The target was an SGNH hydrolase-type esterase domain-containing protein from Actinomycetes.

Target sequence: MSPPHVDAGIITEVTQRQIRMCFVGDSFVAGVGDPAHLGWVGRLTARAETRGVTVTGYNLGIRRNTSSDVRARWQHEVRLRFPDGLDNRLVLSFGVNDCTARSSGTRTESGISSANLDAILTEARRAGWPVLVVGPAPIADTDQNDRIRALNDRFTAVCTQHAVTYVDTFAELIEEPSWAAEVNAGDGSHPSTAGYERLTEIIYGLWWAWLTDEALSRVGRAARRG

Starting minibinder sequence: MRDVKISVDRNGTLIIRIPRRSISPEQAFRLKREILKELGMDVTVTLILRGGEFTFFVRPINKKSRSLAEKIAKKIINILAEVLS

Predicted complex (target, then binder):
């Protein structure tokens, strides 16, 4: 295999767009329940590849993680994967596990969930890492879904304070019988192939537009200035 | 523009809702960019996908007069006409 040939500044700028993306969150980020072992994370990056944009995607999903768990680990894990001088991007998705009931309240109180997201977005902005947030999806438990719906509203407000793009997957999926059927046929929380394909469909358009609008525009404009 | 819904909340935030079928995600980001190009000194813009709609929260950066709010709304209507035409 011949080594790549690097030439004049124009070719170097086009081929040197180096995108690193960390997907941080819970079991839905990890793709639990998908027999293809892609989840929505793998399907997003595969689609970008077919359109000529290579993303080095790091799946940092952990089963059962709450926003408090993510808050505690995200920055250290992400820094290992985000070299200086590259297009380093963060995608966050959590909150289902925050809403899990226990003998008193939930695993994470919703005000704390909001504060966790606010802290992460503040820190990511300071580091210069663009963020997109994907809200928690519905599950089989209808009481937990009421709490998840309310948490999506809280996360929308936090993202609006930070001018961060938000995808409310709950609002789409709660009215879809095929999603509910797949979750109920499984473990009551996770979908399978069709559900992860549907998650991908909901996220992809806005994710792609977010990915290609600012970074590609800025790289292209810098090249034209030369 | 029959499909576009515009409202203002208690804090002076302009809320623009456009059905997902009415514009592409690329057009939604273009709309965000055009609003920021014209008004970025005065507002922040957050783009949300929720319930089959693109929702834009156009938030004032500083305390707003009625005159500035009307100017912002007029400019946004013109930008909507350009992007959705």
């Amino acid at each position: 295999m011949s080594p790549p040939h690097v030439d004049a500044g124009i070719i170097t700028e086009v081929t040197q767009r180096q995108i690193r993306m960390c997907f941080v969150g819970d079991s839905f980020v990890a793709g639990v329940g998908d027999p293809a072992h892609l989840g929505w994370v793998g399907r997003l990056t595969a689609r970008a590849e077919t359109r000529g944009v290579t993303v080095t995607g790091y799946n940092l999903g952990i089963r059962r993680n709450t926003s408090s768990d993510v808050r505690a680990r995200w920055q250290h894990e992400v820094r290992l994967r985000f070299p200086d001088g590259l297009d380093n991007r963060l995608v966050l998705s959590f909150g289902v596990n925050d809403c899990t009931a226990r003998s008193s309240g939930t695993r994470t109180e919703s005000g704390i969930s909001s504060a966790n997201l606010d802290a992460i977005l503040t820190e990511a902005r300071r580091a210069g890492w663009p963020v997109l947030v994907v809200g928690p999806a519905p599950i089989a438990d209808t009481d937990q879904n009421d709490r998840i719906r309310a948490l999506n509203d809280r996360f929308t407000a936090v993202c609006t304070q930070h001018a961060v793009t938000y995808v409310d997957t709950f609002a789409e999926l709660i009215e879809e019988p095929s999603w509910a059927a797949e979750v109920n046929a499984g473990d009551g929380s996770h979908p399978s192939t069709a559900g992860y394909e549907r998650l991908t469909e909901i996220i992809y358009g806005l994710w792609w537009a977010w990915l290609t609008d600012e970074a590609l525009s800025r790289v292209g404009r810098a090249a034209r200035r030369g | 523009m029959r499909d576009v819904k515009i409202s203002v909340d208690r804090n002076g935030t302009l809320i623009i809702r456009i059905p997902r079928r009415s514009i592409s995600p690329e057009q939604a980001f273009r709309l965000k960019r055009e609003i920021l190009k014209e008004l970025g000194m005065d507002v922040t813009v957050t783009l949300i996908l929720r319930g089959g709609e693109f929702t834009f929260f156009v938030r004032p950066i500083n305390k707003k007069s009625r005159s500035l709010a009307e100017k912002i709304a007029k400019k946004i209507i013109n930008i909507l006409a350009e992007v959705l035409s």

Nothing was measured in the laboratory: every structure and every outcome was a computed prediction.

Round 1 applied E26D/R33L to the starting design, the first baseline, and the modelled interaction became much weaker. In the binder's first helix, Arg33 had formed a salt bridge with target Asp213. Leucine lay against Asp213 and Ala215 but offered no charge to pair with the carboxylate. Binder residue 26 only grazed target Trp208 and Ala209, as glutamate or aspartate, so the lost salt bridge was the likelier cause.

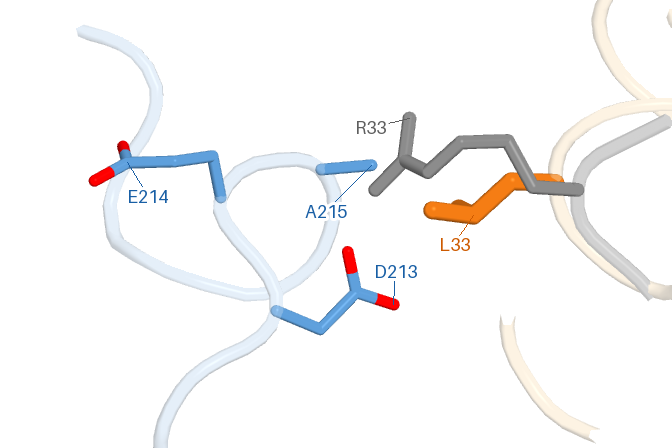
R33L beside target Asp213 and Ala215, with the old side chain in gray, the new one in orange and target residues in blue. Dashes in these pictures mark polar contacts in a single prediction; the text follows the consensus of the predictions, so the two can differ.

Round 2 combined P25A/E26D, which was predicted to be neutral and left the baseline unchanged. Pro25, also in the binder's first helix, had rested on target Gly205, and alanine touched both Gly205 and Leu206. Binder Asp26 again stayed at the fringe of the interface. Its apparent harmlessness here added to the suspicion that R33L had caused the previous loss.

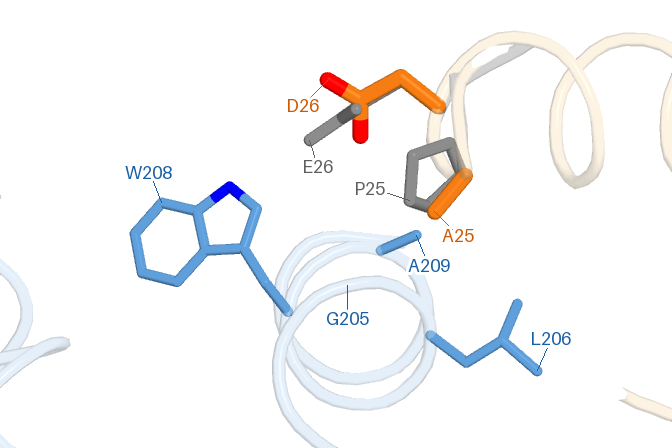
P25A/E26D near target Gly205, Leu206, Trp208 and Ala209.

In round 3, F29E/R33K/L49R/R50H brought a large predicted loss. The variant could not be placed reliably on the target, leaving only the old contacts as clues. Binder Phe29 had nestled against target Leu206, Ala209 and Trp210. On the binder's third strand, Leu49 had touched target Val167, and Arg50 had formed a salt bridge with target Asp168. Putting charges into two nonpolar contacts while altering two salt bridges could plausibly have done harm in several ways.

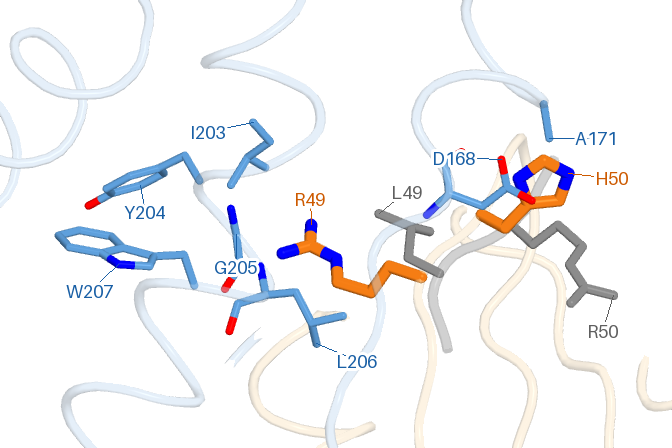
L49R/R50H, with the variant superimposed on the baseline pose, near target Asp168, Ala171 and Leu206.

Round 4 tested R33H/R59A, and predicted affinity fell. Binder His33 still reached target Asp213, but through a hydrogen bond in place of the salt bridge, as expected of a mostly uncharged side chain. On the binder's fourth strand, Arg59 had lain against target Thr160 and Gln161 and hydrogen-bonded to the latter, whereas alanine made no lasting contact. Either edit, or both, could have been responsible.

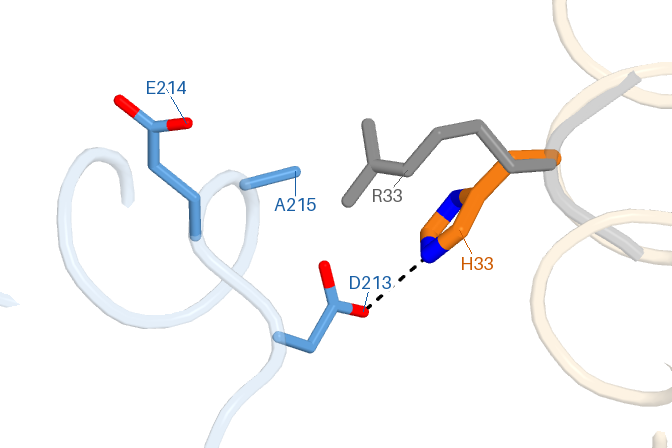
R33H alongside target Asp213, Glu214 and Ala215.

The edits of round 5, R20K/P25H/I48L/F57S, were predicted to be strongly deleterious. No dependable bound arrangement emerged. In the baseline, the binder's loop residue Arg20 had paired with target Glu172, its Ile48 had leaned on target Thr156 and Tyr166, and its Phe57 had covered target Thr160. Histidine may also have been too bulky where binder Pro25 met target Gly205, but the four effects could not be separated.

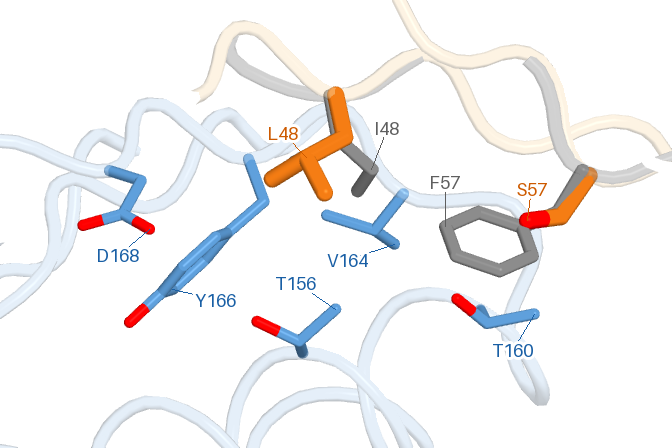
I48L/F57S with target Thr156, Thr160 and Tyr166.

Round 6 introduced P25A/F57V and gave a predicted gain, so both edits entered the baseline. Binder Ala25 again touched target Leu206 as well as Gly205, while Val57 kept the contact that phenylalanine had made with target Thr160. Elsewhere, the backbone of binder Gly51 gained a hydrogen bond to target Glu172, and binder Leu49 lost touch with target Val167. The neutral result of round 2 hinted that F57V contributed, perhaps because β-branched valine suits a strand, although neither edit was tested alone.

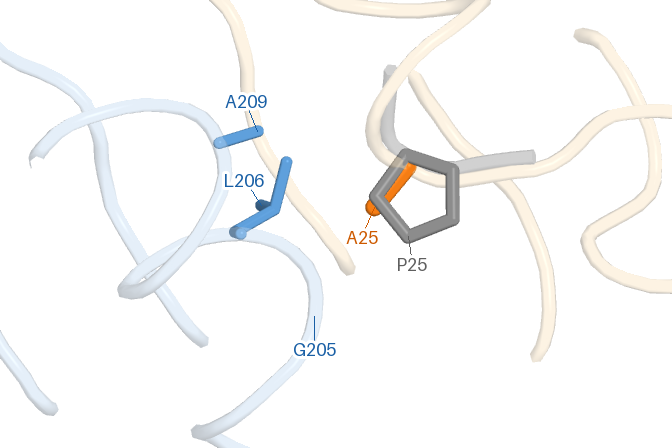
P25A facing target Gly205, Leu206 and Ala209.

With K32R/G52D in round 7, predicted affinity stayed about the same, and the edits were not kept. Binder residue 32, in the first helix, traded glancing contacts with target Ala163 and Thr165 for an equally faint one with Asp213. The backbone hydrogen bonds from binder loop positions 51 and 52 to target Glu172 disappeared, as did the contact of binder Arg50 with target Thr156. These interactions therefore seemed to contribute little.

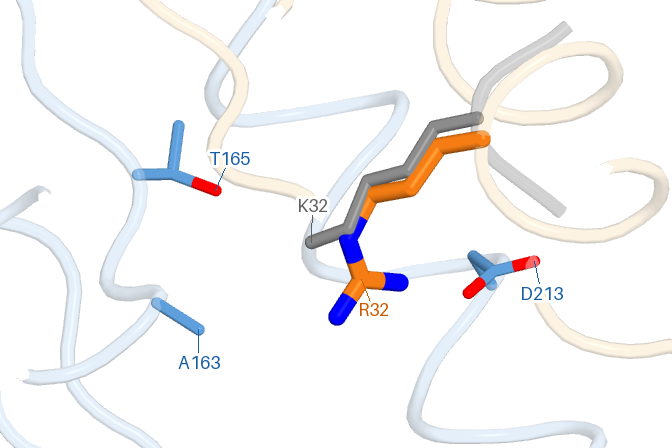
K32R near target Ala163, Thr165 and Asp213.

Round 8 made the edits A25Q/V45E, which greatly weakened the modelled interaction. The binder's position on the target became uncertain. Its Ala25 had sat against target Gly205 and Leu206, and because glycine lets a partner approach a helix closely, there may have been no room for glutamine. Binder Val45 had only brushed target Ala163, but exchanging it for a charged residue could have unsettled the third strand.

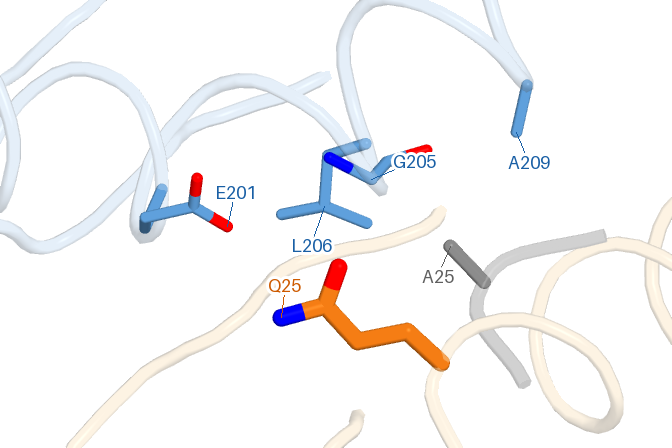
A25Q among target Glu201, Gly205, Leu206 and Ala209.

For R33Y/T44S/L49V/R59K, in round 9, the result was a large predicted loss. Binder Tyr33 lay against target Ala215, and the salt bridge to Asp213 was gone. Binder Val49 preserved the backbone hydrogen bonds with target Tyr166 and Asp168 and touched Leu206, while the binder's Ser44 and Lys59 made much the same contacts as their predecessors. Some contacts elsewhere were lost, including that of binder Ala25 with target Leu206. Removal of Arg33 had again accompanied a loss, suggesting that its salt bridge mattered.

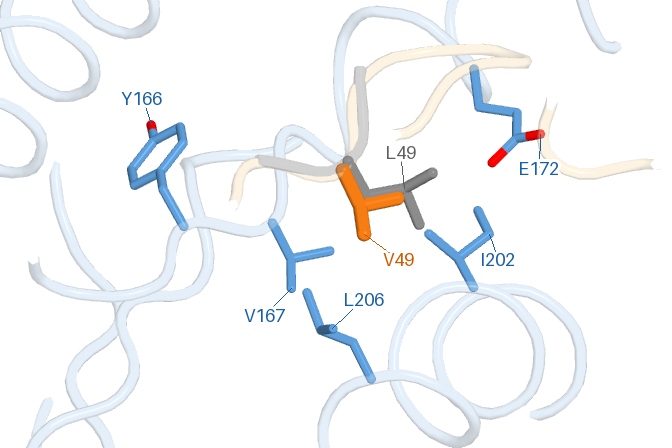
L49V beside target Tyr166, Val167, Ile202 and Leu206.

Round 10 examined F29L/L47F/L49F/R59L, and predicted affinity dropped steeply. The prediction yielded no trustworthy complex. Binder Leu47 and Leu49 had held the third strand against target Tyr166 and Asp168 through backbone hydrogen bonds, a pairing that two aromatic rings might have crowded. Leucine at binder position 29 also offered less surface than phenylalanine to the patch around target Trp210, and R59L altered a contact with target Thr160. Hydrophobic character alone was evidently not enough.

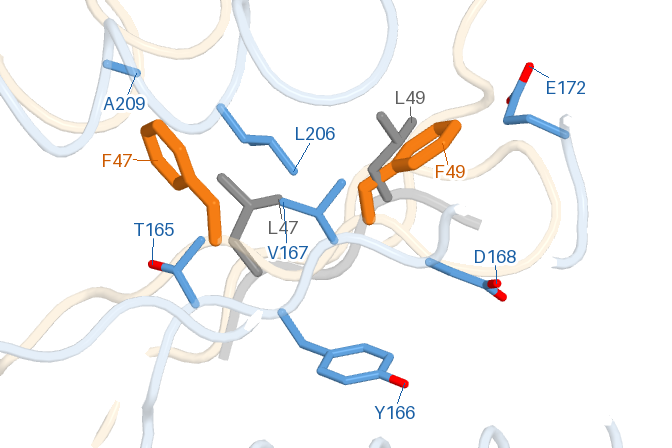
L47F/L49F with target Tyr166, Val167, Asp168 and Leu206.

In round 11, L47I/L49A left the modelled interaction essentially unchanged, and the baseline stood. Both binder positions retained their backbone hydrogen bonds, with Ile47 still against target Leu206 and Ala49 touching target Val167. As in round 7, binder Arg50 and Gly51 lost their respective contacts with target Thr156 and Glu172 at no evident cost. The tolerance of alanine suggested that position 49 worked largely through its main chain.

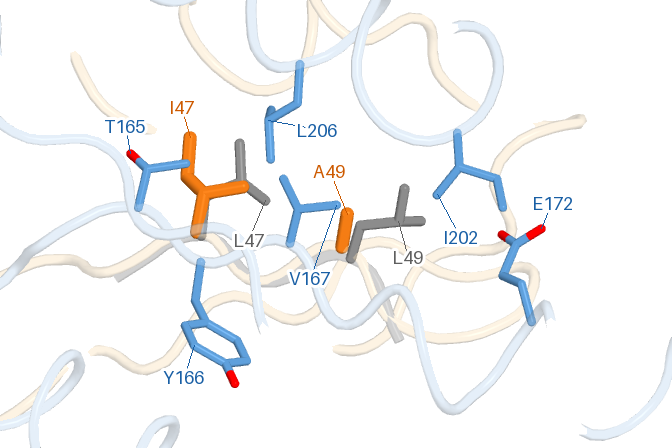
L47I/L49A near target Tyr166, Val167, Ile202 and Leu206.

Round 12 paired A25R/L47I, a combination predicted to be highly deleterious. The variant found no convincing placement. Since L47I had been tolerated in the preceding round, A25R was the more probable cause: a long, charged side chain had replaced a methyl group lying against target Gly205 and Leu206. Histidine, glutamine and arginine at binder position 25 had now all appeared in large predicted losses, consistent with a tight limit on size.

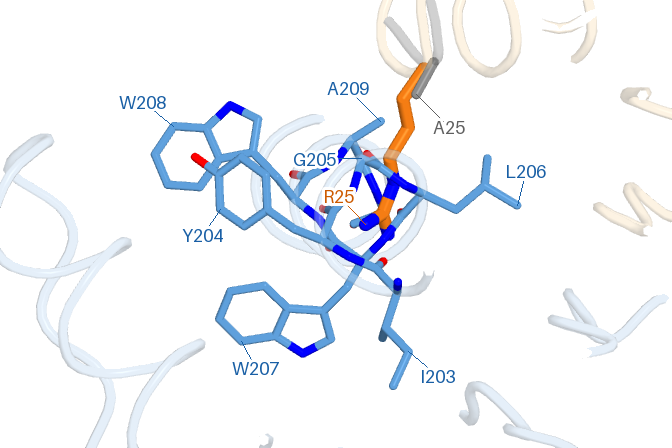
A25R, with the variant overlaid on the baseline pose, beside target Gly205, Leu206 and Ala209.

Round 13 brought in I16V/F29W/A69V/I79L, and predicted affinity rose, making this variant the baseline. Binder Phe29 had contacted target Leu206, Ala209, Trp210 and Asp213. Tryptophan gave up Leu206, kept the others and extended to Thr165 and Leu216. It also hydrogen-bonded to Asp213, which an indole NH can do and a phenyl ring cannot. Binder position 16, in the second strand, and positions 69 and 79, in the second helix, had no persistent target contact before or after. F29W was thus the most direct explanation, although the other edits might have helped through the binder's own packing.

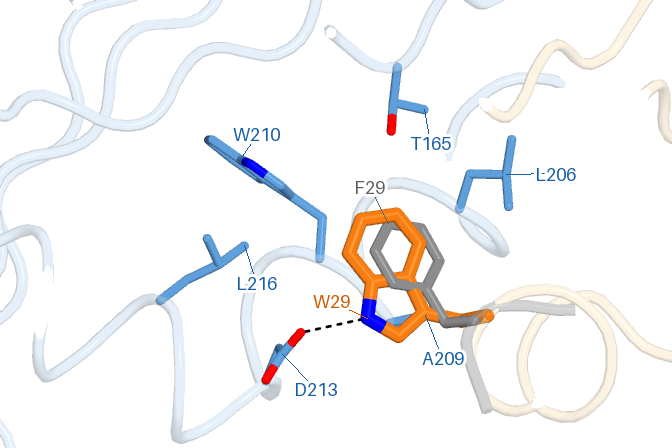
F29W among target Thr165, Ala209, Trp210, Asp213 and Leu216.

K32M/F56H, tried in round 14, produced neither a predicted gain nor a loss and was set aside. Binder Lys32 had only skimmed target Thr165, and methionine made no stable contact. Binder residue 56, in the fourth strand, did not engage the target in either form. A new contact between binder Thr44 and target Ala163 made no apparent difference.

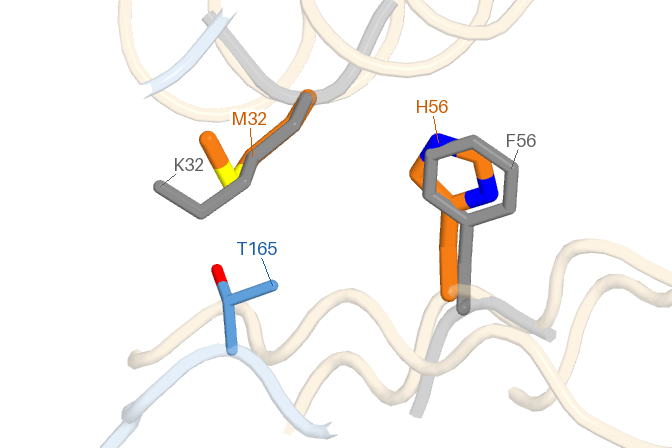
K32M/F56H shown with target Thr165.

Round 15 tested L47F/L49S/R50Q/F54Y, and the modelled interaction became far weaker. The third strand kept its backbone hydrogen bonds, and binder Phe47 still met target Leu206. However, binder Gln50 offered only a hydrogen bond and packing with target Asp168, where arginine had formed salt bridges with both Asp153 and Asp168. Binder Ser49 lost leucine's contact with target Ile202, and binder Tyr54 lost phenylalanine's contact with target Leu206. Backbone pairing apparently could not make up for the combined loss of charged and nonpolar contacts.

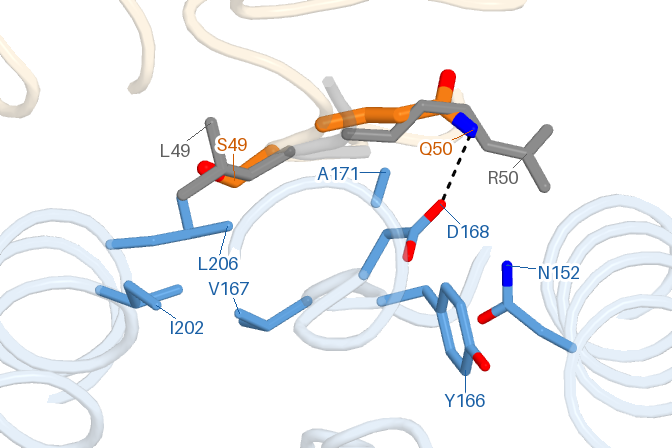
L49S/R50Q near target Tyr166, Asp168, Ile202 and Leu206.

The best design overall was that of round 13, which carried I16V/P25A/F29W/F57V/A69V/I79L and had a confidently modelled interface and higher predicted affinity than the start.

Final sequence: MRDVKISVDRNGTLIVRIPRRSISAEQAWRLKREILKELGMDVTVTLILRGGEFTFVVRPINKKSRSLVEKIAKKIINLLAEVLS

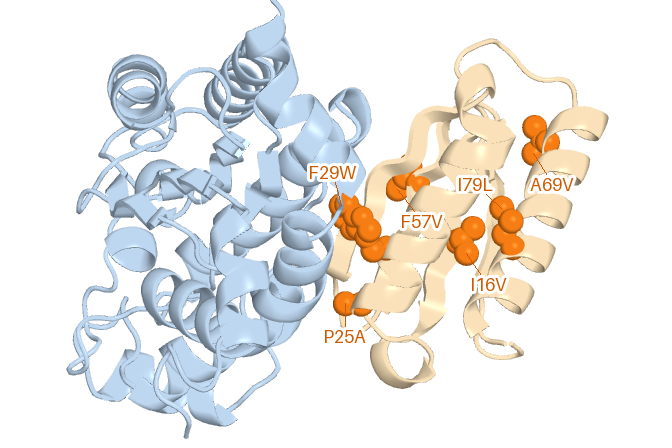
The whole final complex, with the target in pale blue, the binder in pale orange and side chains that differ from the start as orange spheres.

Against this target, the predictions favored a binder that paired a strand with one stretch of target backbone and laid a helix against the neighboring surface. On the binder's helix, they favored a small residue such as alanine at position 25, opposite target Gly205, and a large aromatic at position 29 for the patch around target Ala209 and Trp210, with tryptophan in the best design. They also favored arginine at position 33 to pair with target Asp213.

On the binder's third strand, positions 47 and 49 supplied backbone hydrogen bonds to target Tyr166 and Asp168. Leucines suited both, and isoleucine with alanine was tolerated. The best design supported this pairing with Arg50 against target Asp153 and Asp168, Phe54 against target Leu206, and Val57 against target Thr160. Binder positions 26, 32, 52 and 56 accepted the changes tried.

The predictions argued against bulky residues at binder position 25, replacement of Arg33 or Arg50, a charge at position 29, and polar, charged or aromatic side chains at position 49. Because every edit was tested alongside others, these preferences remained inferences, best supported at positions 25 and 33, where the same pattern recurred across several rounds.